A small protein that would grip this ketosteroid isomerase-like protein from Pseudomonadota must match an uneven surface, where a helix and neighbouring loops present mostly nonpolar side chains with an arginine and a glutamate among them. Every structure and every verdict on binding here is computed, not measured.

The target: MYDFHEPAATYQVPTAAQIAAAQDWVARFEARWARPDADALRDLMHPETRNLIPPMAAPGDREAVVEHFRGVLAMLPDFVLRVVRWAPVGDTVIIEWEGAATVAGKPLTWRGVDRISLRGDKMYEGQVYWDTRGLAERIGAAMAA

The starting binder, 83 residues long: VYSPDAIAFMQAMGLLKYNAQIKAAKTKEEKEKILAEFKDFLGKMSDEVEKLNAALPNPSEETTKAVFDPKDNAYEVAKKLVE

A model of the two together, with the target as the first chain:
């Protein structure tokens, strides 16, 4: 079982500077995922970043995240993500995104949410929420058809 | 020990990988080699399911079921690509 930190339950009103930082980071996130390059993702991450991407059992460091996405892009070479909407909470941004790739000649889309806590202009802590089992089943079904 | 969700995800990624490699291969002999590697991969995933079952206090079919039943379709689809 993994557990990052326990944030306050009270809504943390972002300052103008925090909103600007979130807006800048979200724009860079979307740019990096429109033309994916696993190595370029380092530019979004603090050197000490920790990011939990299910189905991983524990958070990965920056290089583990790069290697994870290098594998994903090798298997889904036209994989992209786009931002659907986002909202800042204190130093953190909540991002709903949509992934897309072609599987067996068919377009496949799925959605998820990232919680990204910023330090400066970099992600320091990340948590991805998405239906990994549902996507795996849809890929299997598409490949079997 | 991988979770059931991790095993399912790795199986889906493996299916994508091995099918793409079979389609890209130039000869039937190379396609057959890749198909054998895929079968070996699925066996390793089955081993991970067995480890998970051994670690659980009350395992269930749902908890340990692989995303792809080799008898059902994913391996059979790959076999057809070799032909």
């Amino acid at each position: 079982m993994y557990d990052f930190h326990e944030p306050a339950a009270t809504y943390q009103v972002p300052t103008a500077a925090q909103i600007a930082a979130a807006q800048d980071w979200v724009a860079r996130f979307e740019a990096r995922w429109a033309r994916p390059d696993a190595d370029a993702l380092r530019d979004l991450m603090h050197p000490e970043t920790r990011n939990l991407i299910p189905p991983m059992a524990a958070p990965g460091d920056r290089e583990a995240v790069v290697e994870h996405f290098r594998g994903v892009l090798a298997m889904l070479p036209d994989f992209v993500l786009r931002v659907v909407r986002w909202a800042p909470v204190g130093d953190t941004v909540i991002i709903e995104w949509e992934g897309a790739a072609t599987v067996a000649g068919k377009p496949l889309t799925w959605r998820g949410v990232d919680r990204i806590s910023l330090r400066g202009d970099k992600m320091y802590e990340g948590q991805v929420y998405w239906d990994t089992r549902g996507l795996a089943e849809r890929i299997g079904a598409a490949m079997a058809a | 020990v991988y979770s059931p969700d991790a095993i399912a995800f790795m199986q889906a990624m493996g299916l994508l990988k091995y099918n793409a490699q079979i389609k890209a291969a130039k000869t039937k002999e190379e396609k057959e080699k890749i198909l054998a590697e895929f079968k070996d991969f699925l066996g390793k995933m089955s081993d991970e399911v067995e480890k998970l079952n051994a670690a659980l206090p009350n395992p269930s079919e749902e908890t340990t079921k692989a995303v792809f039943d080799p008898k059902d379709n994913a391996y059979e689809v790959a076999k057809k690509l070799v032909e």

On the binder's first helix, Asp5 forms a salt bridge with target Arg133, and side chains from Ala8 to Asn19 lie across the site. From its third helix, Val67 and Val77 meet the target helix. All edits are to the binder, each design being built on the current lead, initially this sequence.

The first design is Phe9→Tyr/Asn73→Met. Phe9 rests against target Pro55 and Trp130, while Asn73 grazes target Ala144. The pair leaves the predicted hold looser than the current lead's. No reliable bound arrangement emerges, so the cost cannot be assigned to either the added hydroxyl or the methionine.

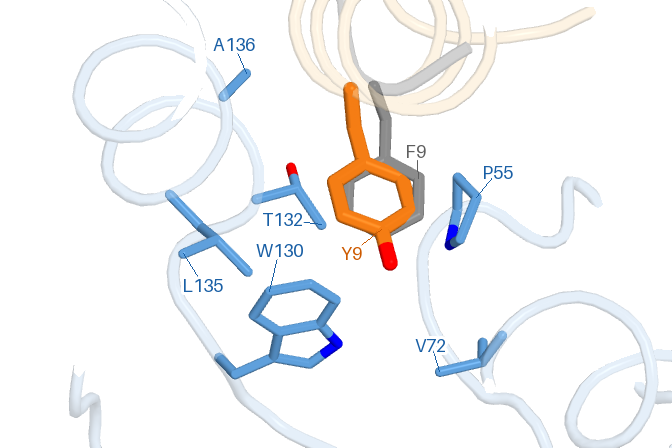
Phe9→Tyr near target Pro55 and Trp130, with the old side chain gray, the new one orange and target residues blue. Throughout, dashed lines are the polar contacts of just the one model drawn; some don't hold up in repeat predictions, and the text doesn't count them.

Ala12→Val/Val67→Tyr enlarges two residues that touch target Ala136, with Ala12 also meeting target Ile139. Predicted affinity weakens sharply, and the binder finds no dependable placement. Either larger side chain might hold it away from the target helix.

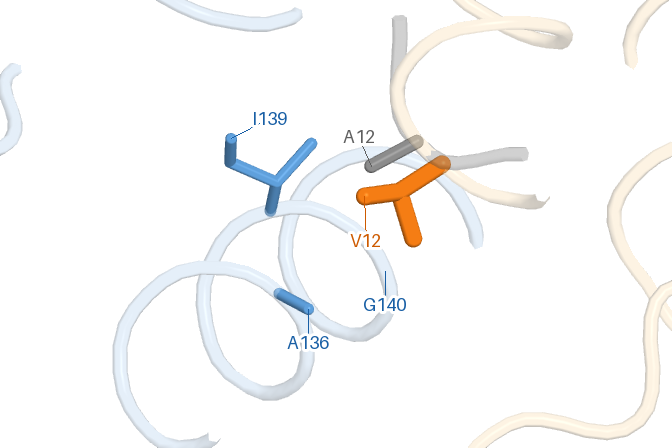
Ala12→Val beside target Ala136, Ile139 and Gly140.

Ala12→Ser/Lys65→Glu gives the same alanine a hydroxyl and reverses a charge at the fringe of target Arg133. The modelled association deteriorates greatly, leaving the contacts uncertain. A hydroxyl among nonpolar neighbours may lose water without gaining a partner, though the glutamate could contribute.

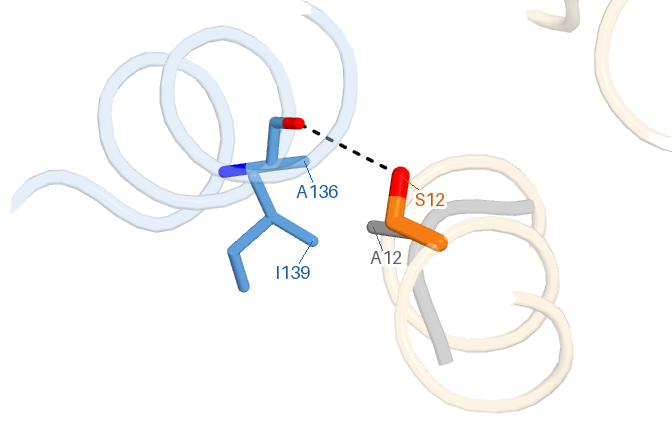
Ala12→Ser beside target Ala136 and Ile139.

Leu15→Glu/Glu62→Asp replaces a leucine lying against target Met143 and shortens an acid that brushes target Arg133. Predicted engagement wanes steeply. There is no trustworthy structure to inspect, but a carboxylate is plausibly a poor companion for methionine.

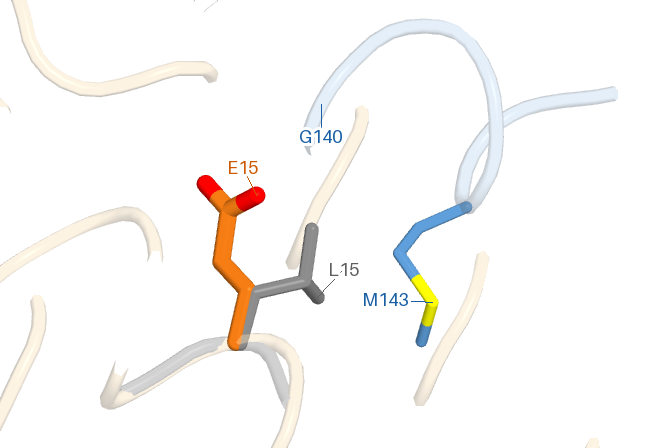
Leu15→Glu near target Gly140 and Met143, with the variant overlaid on the earlier design's pose.

Ala12→Leu/Lys65→Arg/Asn73→Phe alters the alanine facing target Ala136 and Ile139, along with two marginal contacts. The computed hold is far looser, with no settled geometry. Leucine keeps position 12 nonpolar, so any trouble there probably comes from size.

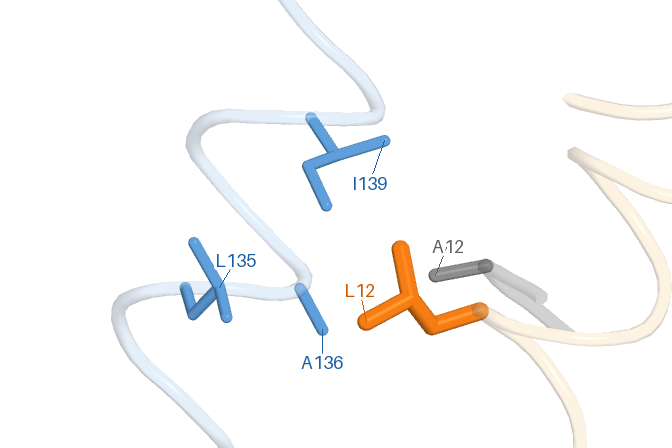
Ala12→Leu among target Leu135, Ala136 and Ile139.

Ala12→Trp/Glu62→Ile/Lys65→Gln puts an indole at that position and removes two charges skirting target Arg133. Expected affinity falls a long way. The new contacts are unresolved, but a space suited to a methyl group seems unlikely to admit two fused rings.

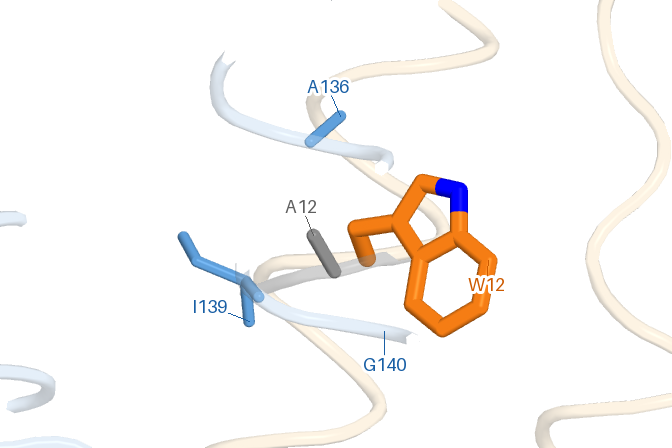
Ala12→Trp beside target Ala136, Ile139 and Gly140.

Phe9→Asn/Met13→Phe takes the ring away from target Pro55 and Trp130 and places one where Met13 meets target Met75. The modelled association deteriorates and has no clear geometry. Lost aromatic surface or a rigid replacement for pliable methionine could each explain it.

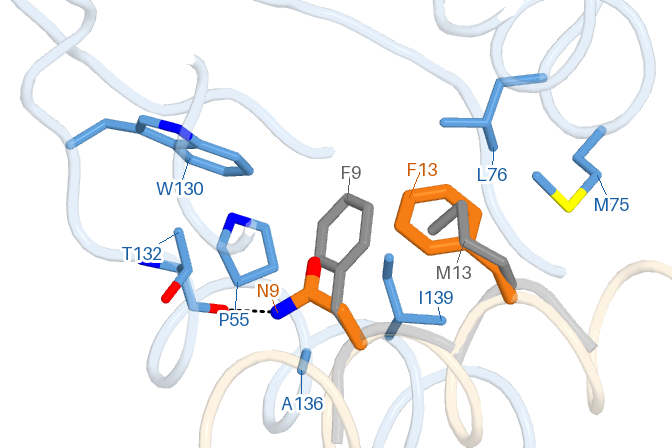
Phe9→Asn/Met13→Phe with target Pro55, Met75, Leu76 and Trp130.

Asp5→Pro/Ala12→Met changes the acid paired with target Arg133 and the alanine against target Ala136 and Ile139. Predicted engagement drops sharply, without a credible complex. Proline cannot form the salt bridge, and even a flexible side chain may be too long at position 12.

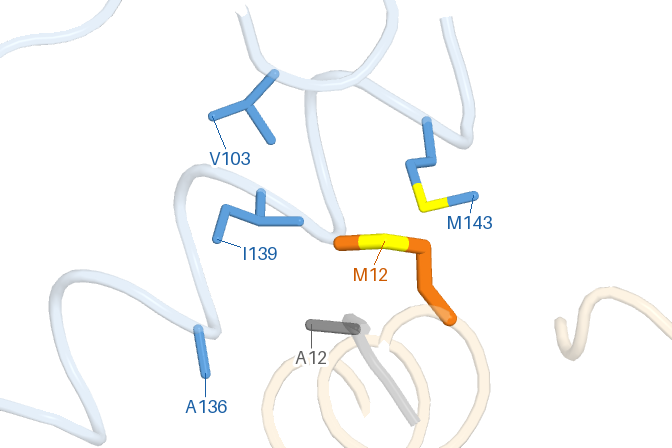
Ala12→Met near target Ala136, Ile139 and Met143.

In Pro4→Glu/Leu16→Tyr/Glu62→Lys, the old leucine nestles among target Leu76, Val103 and Ile139, while the other two residues skim target Arg133. The predicted hold is much looser and the placement uncertain. Tyrosine may overfill this nonpolar patch, although the altered charges cloud that reading.

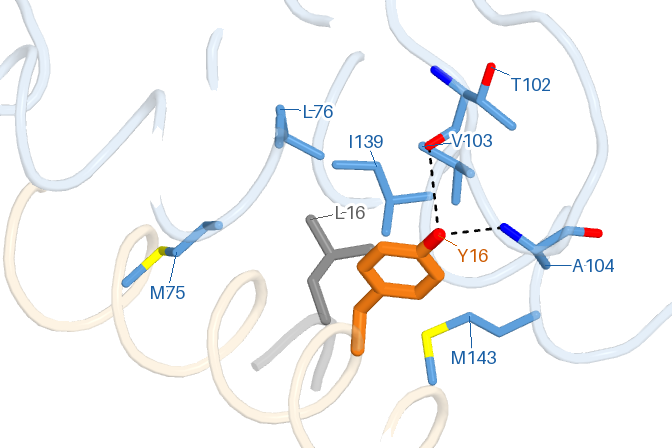
Leu16→Tyr among target Leu76, Val103 and Ile139.

Pro4→Tyr/Pro70→Tyr replaces one proline that grazes target Arg133 and another, on the third helix, with no lasting target contact. Predicted affinity improves greatly, and this design becomes the current lead. Tyr4 stays marginal, but Tyr70 lies over target Ala136 and Gly140 and hydrogen-bonds to their backbone. Such small residues leave a helix face open to a larger partner, which suggests that position 70 supplies much of the gain, though neither edit is tested alone.

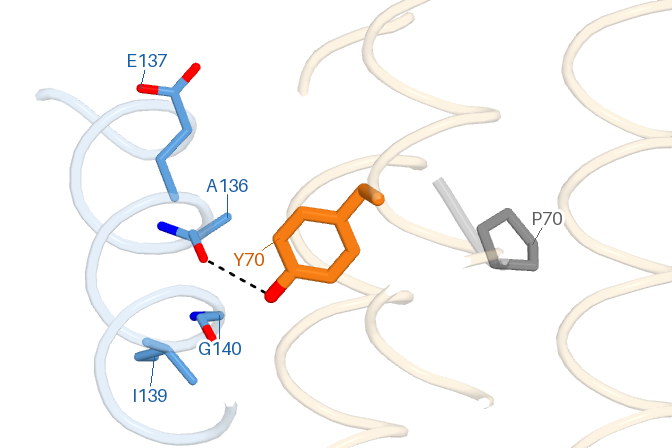
Pro70→Tyr beside target Ala136 and Gly140, with the old binder overlaid on the new pose.

Leu16→Val/Val77→Pro edits a leucine now touching target Leu76 and Ile139 and a valine against target Met143 and Ala144. The modelled association deteriorates severely, with no reliable arrangement. Valine may fall short of the patch, and proline may distort the binder's third helix.

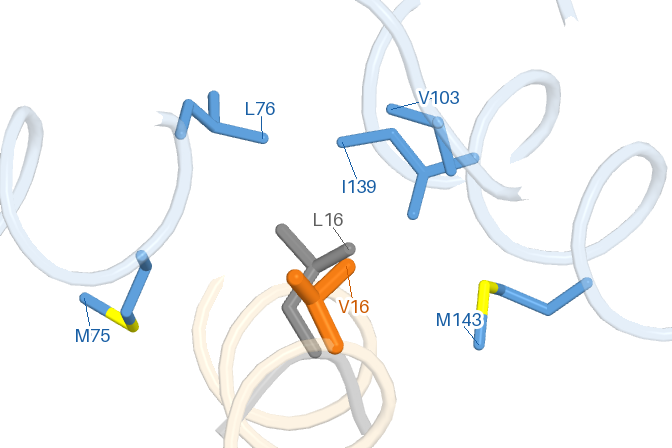
Leu16→Val near target Met75, Leu76 and Ile139.

Leu15→Tyr/Tyr70→Gln exchanges the leucine on target Met143 and the ring over target Ala136 and Gly140. Computed engagement wanes greatly, and the contacts cannot be read. Glutamine offers less nonpolar surface, while tyrosine may fit awkwardly at position 15.

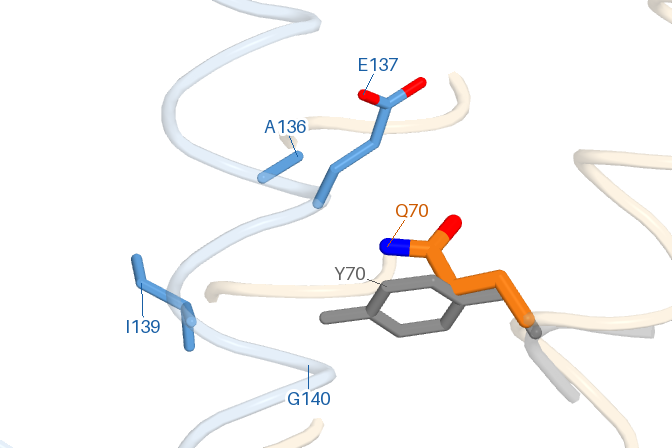
Tyr70→Gln beside target Ala136, Glu137 and Gly140.

Phe9→Ile/Leu15→Val/Asn19→Glu alters the ring against target Pro55 and Trp130 and two neighbours of target Met143. The expected hold is far looser, with no convincing placement. Two smaller side chains probably leave gaps, and the added charge may compound the loss.

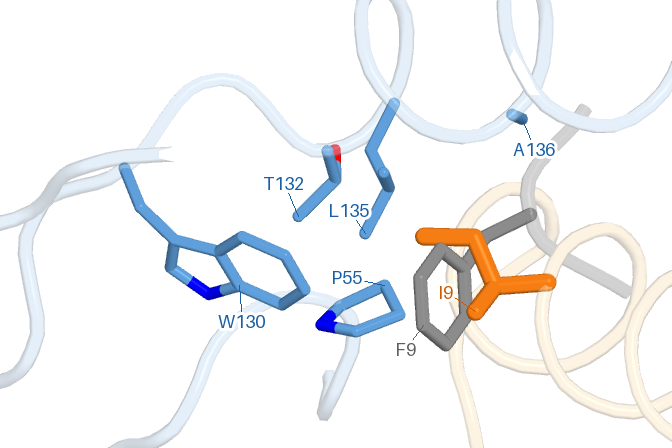
Phe9→Ile near target Pro55, Trp130 and Thr132.

Phe9→Tyr/Thr63→Asp adds a hydroxyl to that ring and replaces a threonine just within reach of target Arg133. Predicted affinity improves, making this the current lead. Tyr9 keeps the ring's partners and adds target Thr132, while Asp63 forms a salt bridge with Arg133. Binder Tyr2 also settles on target Pro55 and Ala57, and binder Asp5 gains a backbone hydrogen bond to Thr132. Since Tyr9 also appears in the unsuccessful first design, the new charge pair or the changed background may make the difference.

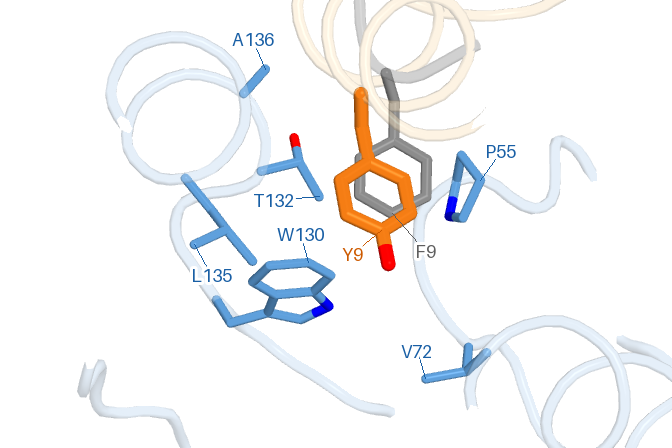
Phe9→Tyr with target Pro55, Trp130 and Thr132.

Tyr4→Gln/Ala8→Asp changes two neighbours of target Arg133, the tyrosine glancing and the alanine pressed against it. The modelled association deteriorates sharply and yields no dependable structure. An acid near arginine is evidently no guarantee: aspartate may be cramped here, or repelled by the binder's Asp5 and Asp63.

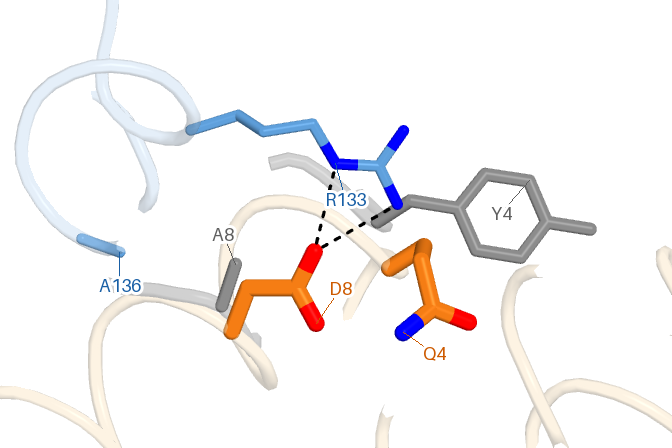
Tyr4→Gln/Ala8→Asp near target Arg133 and Ala136.

In Leu16→Ile/Asn19→Ser/Tyr70→Met, the old leucine touches target Met75, Leu76, Ile139 and Met143, the asparagine meets Met143, and the tyrosine bonds to target Ala136 and Gly140. Predicted engagement intensifies, and all three edits enter the current lead. Ile16 keeps Met75 and Ile139, binder Met13 picks up Leu76, Ser19 only brushes Met143, and Met70 lies along target Ala136 and Glu137. These contacts do not readily explain the gain, but they imply that the tyrosine's hydrogen bonds are dispensable.

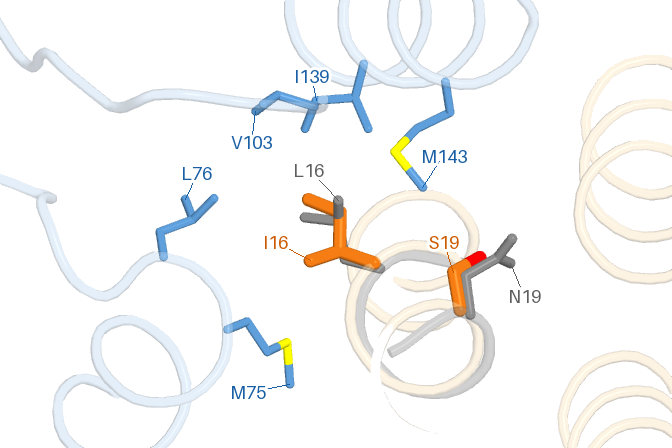
Leu16→Ile/Asn19→Ser with target Met75, Leu76, Ile139 and Met143.

Ala20→Asn/Leu35→Phe edits residues of the first and second helices, neither in steady contact with the target. The predicted hold stays about as it was, and the current lead is retained. Asn20 grazes target Met75, Phe35 remains out of contact, and binder Asn73 gains a hydrogen bond to the backbone of target Gly140, apparently to little net effect.

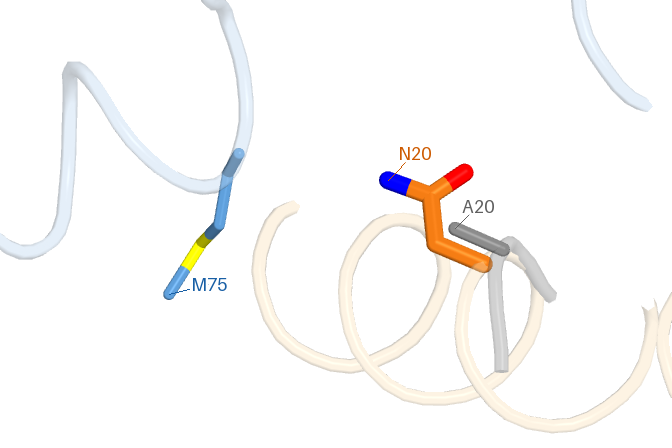
Ala20→Asn beside target Met75.

Tyr2→Ser/Tyr4→Gln/Val77→Phe replaces a ring on target Pro55 and Ala57, another skimming target Arg133, and the valine against target Met143 and Ala144. Predicted affinity weakens greatly. Ser2 loses Pro55, Phe77 loses Ala144, and Gln4 stays marginal. Binder Ala8 gains contact with Arg133, but the Asp63 salt bridge is lost, suggesting that altered packing at the edges shifts the binder.

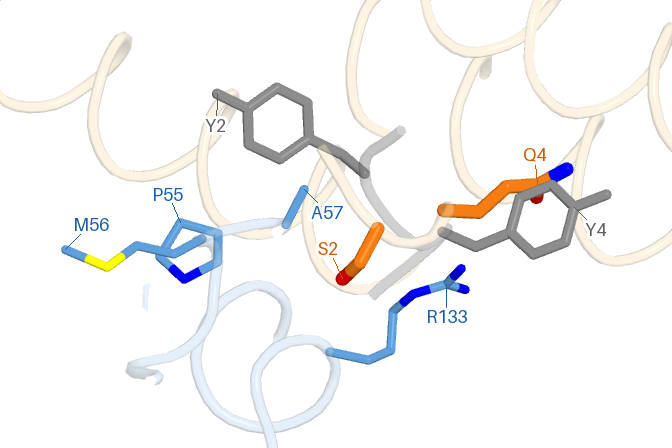
Tyr2→Ser/Tyr4→Gln near target Pro55, Ala57 and Arg133.

The best design overall carries Pro4→Tyr/Phe9→Tyr/Leu16→Ile/Asn19→Ser/Thr63→Asp/Pro70→Met and is predicted to bind far better than the start, through a confidently modelled interface.

Its sequence: VYSYDAIAYMQAMGLIKYSAQIKAAKTKEEKEKILAEFKDFLGKMSDEVEKLNAALPNPSEEDTKAVFDMKDNAYEVAKKLVE

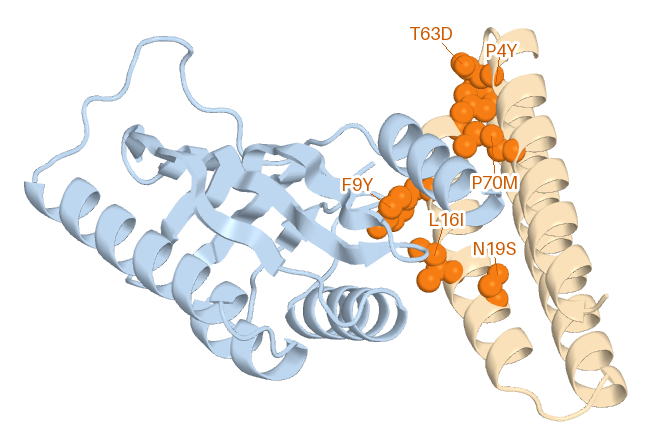
The final complex, with the target pale blue, the binder pale orange and side chains that differ from the start as orange spheres.

The predictions favor a closely fitted, largely nonpolar first helix. In the binder this means an aromatic ring at position 9 for target Pro55 and Trp130, alanine at 12 for target Ala136 and Ile139, methionine at 13 for target Met75 and Leu76, leucine at 15 for target Met143, and isoleucine or leucine at 16 for Ile139. Around this core they favor acids at 5 and 63 for target Arg133, tyrosine at 2 over the Pro55 loop, methionine or tyrosine at 70 along the target helix, and valine at 77 beside target Met143 and Ala144.

Because the edits come in groups, blame for any one is an inference. The most consistent warning is against replacing binder Ala12, since every design that does so fares far worse. The predictions also discourage acids at 8 and 15, losing the ring at 2 or 9, valine or tyrosine at 15 and 16, glutamine at 70, and proline or phenylalanine at 77.